# Interface mutations in a minibinder against a nuclear transport factor 2 family protein

The starting design is an 83-residue minibinder that lays two helices and their connecting loop against a nuclear transport factor 2 family protein from Actinomycetota. All structures are predicted, and each effect reflects a model's assessment of the interface rather than a measurement.

Target sequence: MVLCELENALSKDLEEVTRVLNLYIDGAGNGNADCLWSAFHESARWFGSMDGLDYDIDKDGFTALMVETPGNPSSAKIVDIQIAGTAATATVKEEGFWETNSFTNFFTLAFLDGRWQITCKTFAQTGGSRA

Starting design: SKNLTPEEQEELNEKKLKMYQRAVDKLVELFEDGKISRKQYYSLIKVILVQTKQYMDNSGVSPDDEDYAKLIDRMLELIEEAA

Folding the sequences together gives this model.
């Protein structure tokens, strides 16, 4: 049945996108390079701002950052996933990722080379600056 | 959460210092090897600086602590050179 097959395909895509987001959460939270390399496309970038500074960081840069100064995997919550065919967006909020710093992360994902991959993370610091 | 003894806090402060030192060393290595751009290097060193200062404030490490002050000065020099 075509409708049943479509529903199964959408359910599988949701499971795989969620799995890739959890690879991000584990990789950034625990400083796990293999998780980050698996989650992100080879040309992926992180764009954002923190403490008034702008960031544009490639995969070598953000992998080294997170391996050397891991965050907190318990800080993260997936709050939104939208899937349209071979493209997706997601939002992960992090409360207390580094000490008291909090972030909202917007992700783009694509189904490329037979798997879902994060192509970009765009983030903003949304709380937790020190008094 | 459990309060640390002064000795336990000092051990944690030393562990964190070594972590931040290694992070700076790694970023220098990546930049010198051409693996990250000057702009990325500048931004990433600033991230480590912010994390270090935030840890010091949260944990009560004095701004005059010799080893932390040396690391802060090193990062400030690297940022200036990369600017």
């Amino acid at each position: 049945m075509v409708l049943c097959e479509l529903e199964n395909a959408l359910s599988k895509d949701l499971e795989e996108v969620t799995r890739v987001l959890n690879l991000y959460i584990d990789g950034a939270g625990n400083g796990n390079a293999d998780c980050l390399w698996s989650a992100f496309h080879e040309s992926a970038r992180w764009f954002g701002s923190m403490d008034g500074l702008d960031y544009d960081i490639d995969k070598d840069g953000f992998t080294a950052l997170m391996v050397e100064t891991p965050g907190n995997p318990s800080s993260a919550k997936i709050v939104d996933i939208q899937i349209a065919g071979t493209a997706a967006t997601a939002t992960v909020k992090e409360e207390g990722f580094w000490e008291t710093n909090s972030f909202t992360n917007f992700f783009t994902l694509a189904f490329l080379d037979g798997r879902w991959q994060i192509t970009c993370k765009t983030f903003a610091q949304t709380g937790g600056s020190r008094a | 959460s459990k309060n640390l003894t002064p000795e336990e806090q000092e051990e944690l402060n030393e562990k964190k210092l070594k972590m931040y030192q290694r992070a700076v060393d790694k970023l220098v290595e990546l930049f010198e090897d051409g693996k990250i751009s000057r702009k990325q290097y500048y931004s990433l060193i600033k991230v480590i600086l912010v994390q270090t200062k935030q840890y010091m404030d949260n944990s009560g490490v004095s701004p005059d602590d010799e080893d932390y002050a040396k690391l802060i000065d090193r990062m400030l020099e690297l940022i200036e050179e990369a600017a």

On the binder's first helix, Met19 rests against target Thr69, while Ala23 and Lys26 lie against target Glu68. Ile36, in the binder's loop, meets target Asp60. The second helix supplies most of the interface, with Leu44 and Val47 covering a largely hydrophobic patch formed by target Met50, Tyr55, Ile57, Gly61, Leu65 and Trp98. On either side, binder Gln40, Gln51 and Gln54 make hydrogen bonds to the target. This design is the first lead, and each trial is made from and compared with the current lead.

## 1. Position 55

With serine in place of binder Tyr55, computed binding drops sharply. The tyrosine lies against target Glu99, whereas the serine variant cannot be placed on the target with confidence. Serine keeps a hydroxyl but lacks the ring, so the reach or packing surface of tyrosine probably matters.

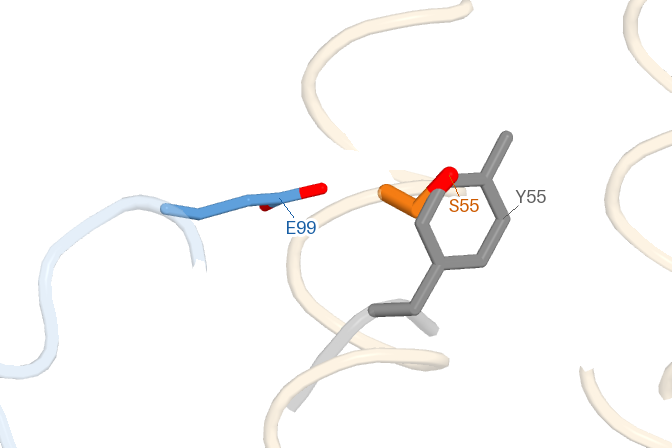
Serine in place of binder Tyr55 near target Glu99, with the old side chain gray, the new one orange and the target residue blue. In every panel, a dashed line is a polar contact in that particular model; the text follows the consensus of the predictions, so the two can differ.

## 2. Position 36

Alanine in place of Ile36 makes the design far less likely to bind, by the model. Isoleucine reaches from the loop to target Asp60, and without it no reliable arrangement of the complex emerges. A lone methyl group may be too short to hold the loop against the target helix.

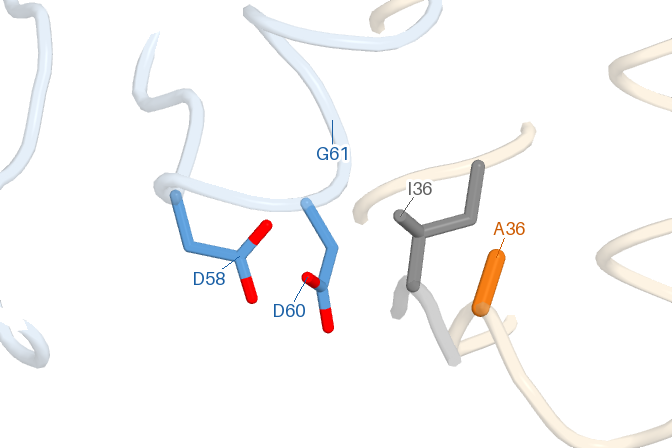
Alanine in place of Ile36, beside target Asp58, Asp60 and Gly61.

## 3. Positions 40 and 57

Arginine in place of Gln40, together with alanine in place of Asp57, lowers computed binding steeply. In the current lead, Gln40 rests on target Ile57 and Asp58 and hydrogen-bonds to the latter's backbone, while binder Asp57 forms a salt bridge with target Arg130. The variant's placement is uncertain. Alanine cannot form that bridge and arginine may be too long for its site, but the two effects cannot be separated.

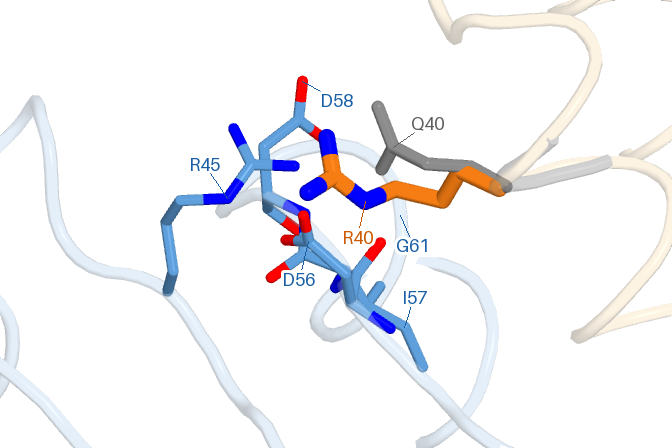
Arginine in place of Gln40, overlaid on the earlier pose, with target Arg45, Asp56, Ile57, Asp58 and Gly61.

## 4. Position 43

Histidine in place of Ser43 leaves the design much less likely to bind, by the model. This second-helix serine only grazes target Tyr55, yet the model cannot settle on a position for the histidine variant. One interpretation is that the space beside the target strand admits a small side chain but not a ring.

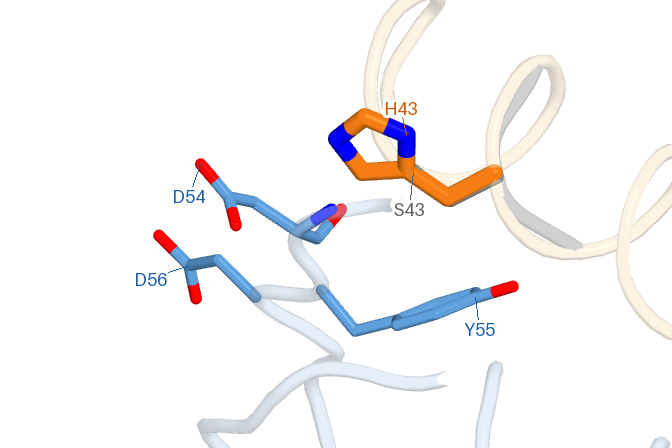
Histidine in place of Ser43, overlaid on the earlier pose, with target Asp54, Tyr55 and Asp56.

## 5. Position 23

When glycine stands in place of Ala23, computed binding goes down a long way. The alanine methyl sits against target Glu68, and the variant lacks a dependable binding geometry. Glycine removes that methyl and also tends to destabilize helices, either of which could account for the loss.

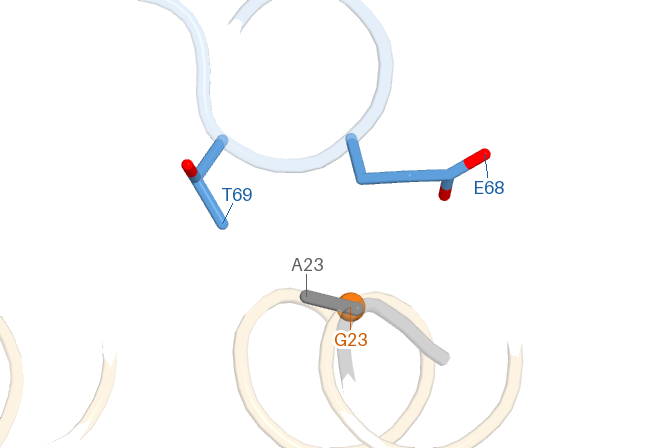
Glycine in place of Ala23, facing target Glu68 and Thr69.

## 6. Position 23

Glutamine in place of Ala23 gives a design that the model finds far less likely to bind. The compact contact with target Glu68 gives way to a poorly defined complex. Because glutamine is well suited to helices, crowding is the more plausible cause. Taken with the glycine result, this suggests a site sized for a methyl group.

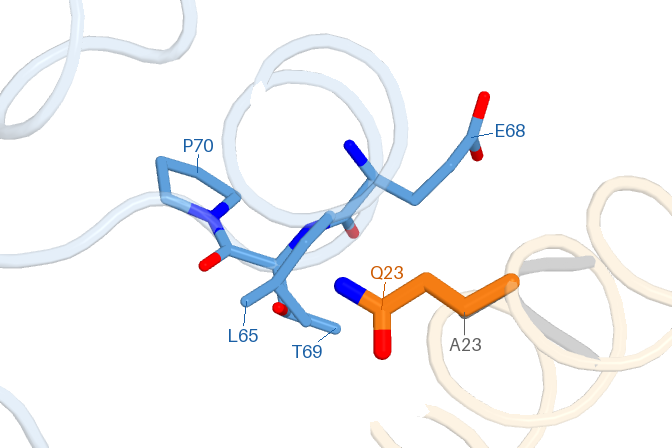
Glutamine in place of Ala23, overlaid on the earlier pose, with target Leu65, Glu68, Thr69 and Pro70.

## 7. Positions 43 and 51

Combining valine in place of Ser43 with asparagine in place of Gln51 causes a large fall in computed binding. Ser43 lightly touches target Tyr55, while Gln51 hydrogen-bonds to target Thr69 and lies against both it and Trp98. The variant's contacts cannot be read reliably. Asparagine, one methylene shorter, may miss the hydrogen bond, and branched valine may fit badly, but neither mutation is isolated.

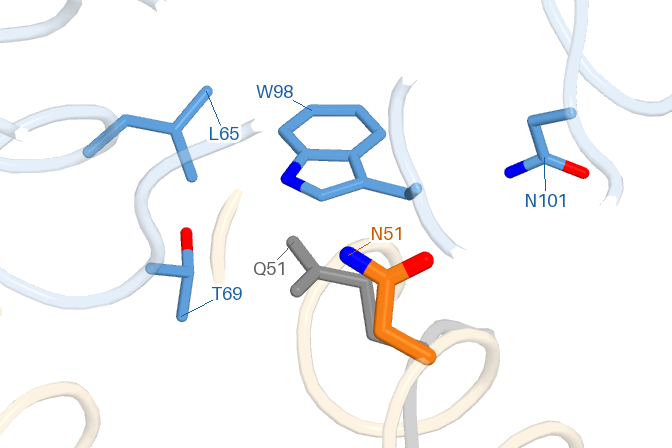
Asparagine in place of Gln51, among target Leu65, Thr69, Trp98 and Asn101.

## 8. Position 35

With histidine in place of Lys35, the design is much less likely to bind, by the model. The loop lysine makes only glancing contact with target Asp60, and the variant has no well-determined position. So slight a contact does not explain the loss, although positive charge may help near this acidic surface.

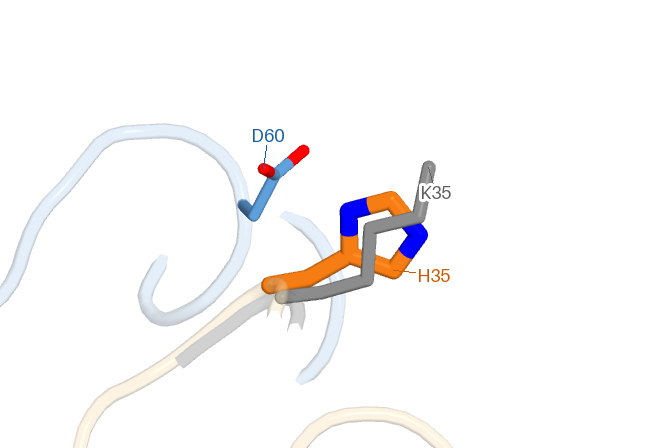
Histidine in place of Lys35, overlaid on the earlier pose, near target Asp60.

## 9. Positions 22 and 40

Phenylalanine in place of both Arg22 and Gln40 sends computed binding far down. In the current lead, Arg22 brushes target Glu68 and Gln40 bonds to the backbone of target Asp58. The variant does not dock convincingly. Phenylalanine offers neither the charge nor the hydrogen bond, so either mutation, or both, could be responsible.

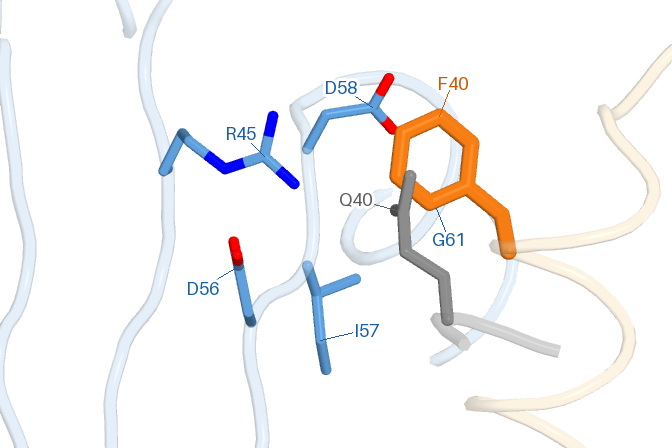
Phenylalanine in place of Gln40, with target Arg45, Asp56, Ile57, Asp58 and Gly61.

## 10. Positions 23 and 43

Threonine in place of Ala23 and aspartate in place of Ser43 together make binding far less likely, by the model. The original residues face target Glu68 and Tyr55 respectively, and their replacements cannot be located with any assurance. Threonine may crowd the alanine site, while aspartate may be repelled by target Asp54 and Asp56. The share of each is unknown, and the starting design remains the current lead.

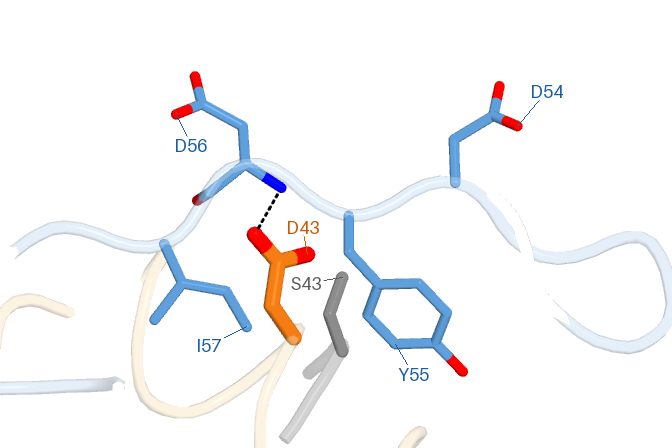
Aspartate in place of Ser43, alongside target Asp54, Tyr55, Asp56 and Ile57.

## 11. Position 27

With phenylalanine in place of Leu27, computed binding goes up. Leucine makes no consistent contact with the target, whereas the ring reaches from the first helix to target Ala64 and Leu65. Binder Leu44 and Val47 already touch that leucine, so the larger side chain probably extends an existing hydrophobic cluster. This variant becomes the current lead.

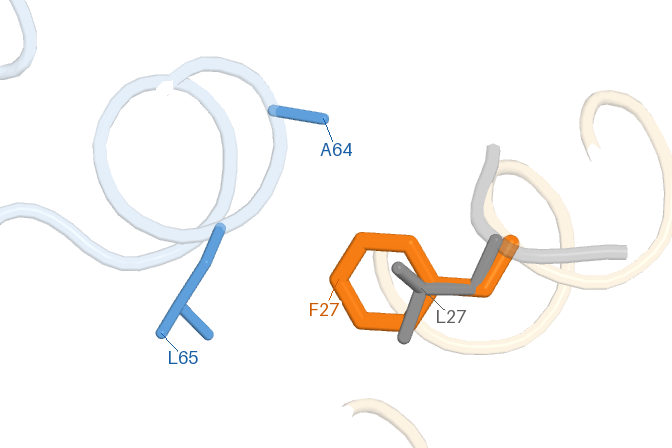
Phenylalanine in place of Leu27, with target Ala64 and Leu65.

## 12. Position 59

Histidine in place of Ser59 makes the design more likely to bind, by the model. Serine has no stable target partner, but histidine extends from the second helix to lie against target Glu99 and hydrogen-bond to it. Binder Lys16 loses its salt bridge to the same glutamate, a cost that the new interactions appear to outweigh. His59 joins Phe27 in the current lead.

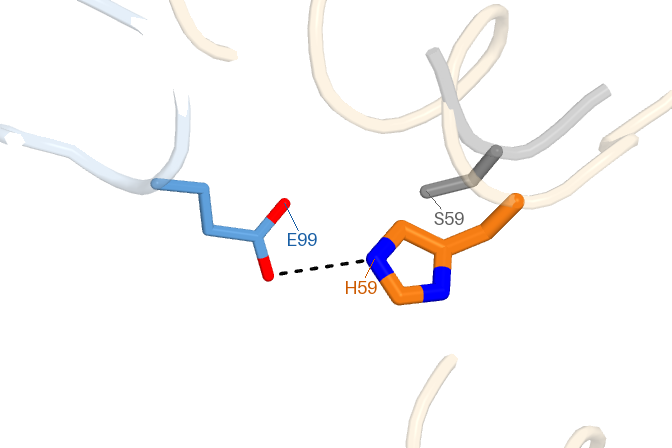
Histidine in place of Ser59, beside target Glu99.

## 13. Position 58

Tyrosine in place of Asn58 leaves computed binding essentially unchanged. Asparagine skims target Glu99 and Thr100, while tyrosine settles against Thr100. This edge of the interface seems to have room for a ring without rewarding it, and the mutation is not carried forward.

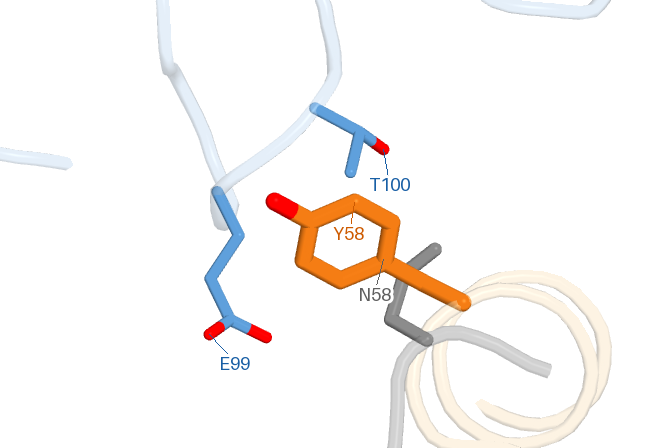
Tyrosine in place of Asn58, near target Glu99 and Thr100.

## 14. Positions 40 and 47

Serine in place of Gln40, together with methionine in place of Val47, raises computed binding. In the current lead, Gln40 hydrogen-bonds to both the backbone and side chain of target Asp58. Serine preserves these bonds while giving up the packing against target Ile57 and Asp58. Methionine meets the same target residues as valine: Met50, Tyr55, Leu65 and Trp98.

Nearby, binder Ile36 now touches target Asp58, the backbone of binder Ser37 hydrogen-bonds to that aspartate, and binder Lys39 meets target Asp56. The smaller serine may let the loop draw closer, and flexible methionine may fill the hydrophobic patch more fully. Neither can be credited alone, and both enter the current lead.

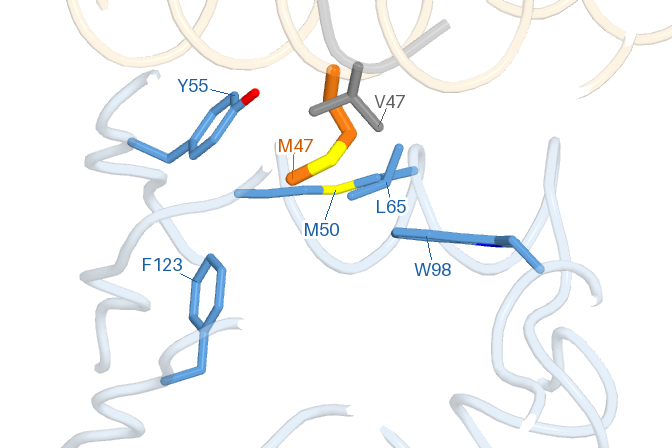
Methionine in place of Val47, among target Met50, Tyr55, Leu65, Trp98 and Phe123.

## 15. Positions 43 and 59

With asparagine in place of Ser43 and tyrosine in place of His59, the design is less likely to bind, by the model. Ser43 by now lies against target Tyr55 and Ile57 and hydrogen-bonds to the backbone of target Asp56, all of which asparagine retains. Tyrosine stays against target Glu99 but lacks histidine's hydrogen bond.

Binder Lys16 regains its bridge to target Glu99, and Phe27 reaches target Glu68. However, Ile36 and Ser37 let go of target Asp58, and Lys46 leaves target Leu53. The missing hydrogen bond, or a shift caused by extra bulk at position 43, could explain the decline. Neither mutation is kept.

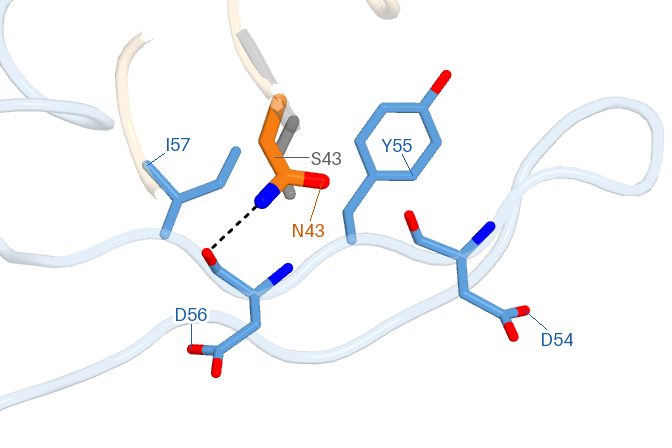
Asparagine in place of Ser43, alongside target Asp54, Tyr55, Asp56 and Ile57.

## 16. Position 27

Glutamate in place of Phe27 brings computed binding down sharply. The ring that covers target Ala64 and Leu65 is gone, and the model is no longer sure where the binder sits. Since the complex holds with leucine here despite no consistent contact, a charge beside this nonpolar patch probably carries a penalty of its own. Phe27 stays.

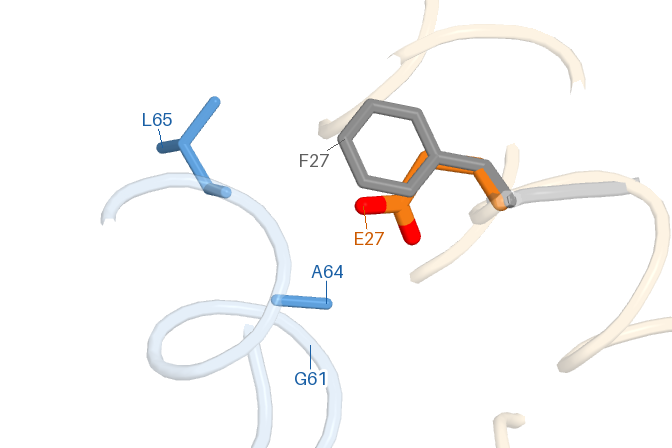
Glutamate in place of Phe27, overlaid on the earlier pose, with target Gly61, Ala64 and Leu65.

## The final design and the target's preferences

The best design overall comes from trial 14 and is far more likely to bind than the start, by the model. It carries phenylalanine in place of Leu27, serine in place of Gln40, methionine in place of Val47 and histidine in place of Ser59.

Final design: SKNLTPEEQEELNEKKLKMYQRAVDKFVELFEDGKISRKSYYSLIKMILVQTKQYMDNHGVSPDDEDYAKLIDRMLELIEEAA

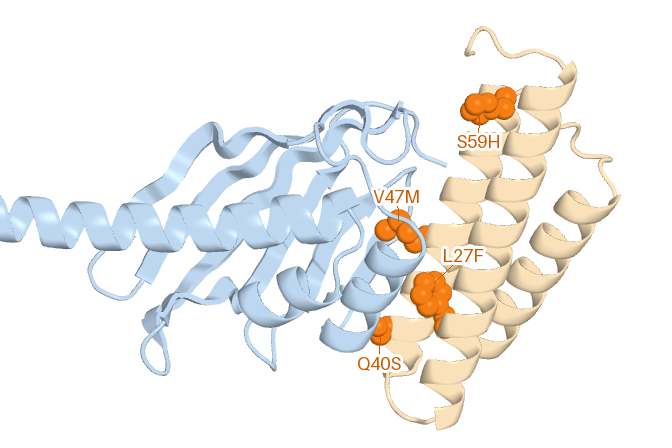
The final complex, with the target pale blue, the binder pale orange and the side chains that differ from the start as orange spheres.

The predictions favor a nonpolar center, with binder Phe27 on target Ala64 and Leu65, and binder Leu44 and Met47 over the adjoining patch of target Met50, Tyr55, Ile57 and Trp98. Around it they favor hydrogen-bonding side chains: Ser40 to target Asp58, Ser43 to the backbone of target Asp56, Gln51 to target Thr69, Gln54 to target Asn101 and His59 to target Glu99. Ser40 and Met47 are supported only as a pair, Gln51 is changed only alongside another residue, and the case for Leu44 and Gln54 rests on modelled contacts alone.

The predictions also favor keeping the binder small at Ala23 and Ser43, and retaining basic Lys35, hydrophobic Ile36 and aromatic Tyr55, even though the lysine and tyrosine are not among the final design's main contacts. They argue against glycine or added bulk at position 23, histidine at 35 or 43, much shorter side chains at 36 or 55, and negative charge at 27.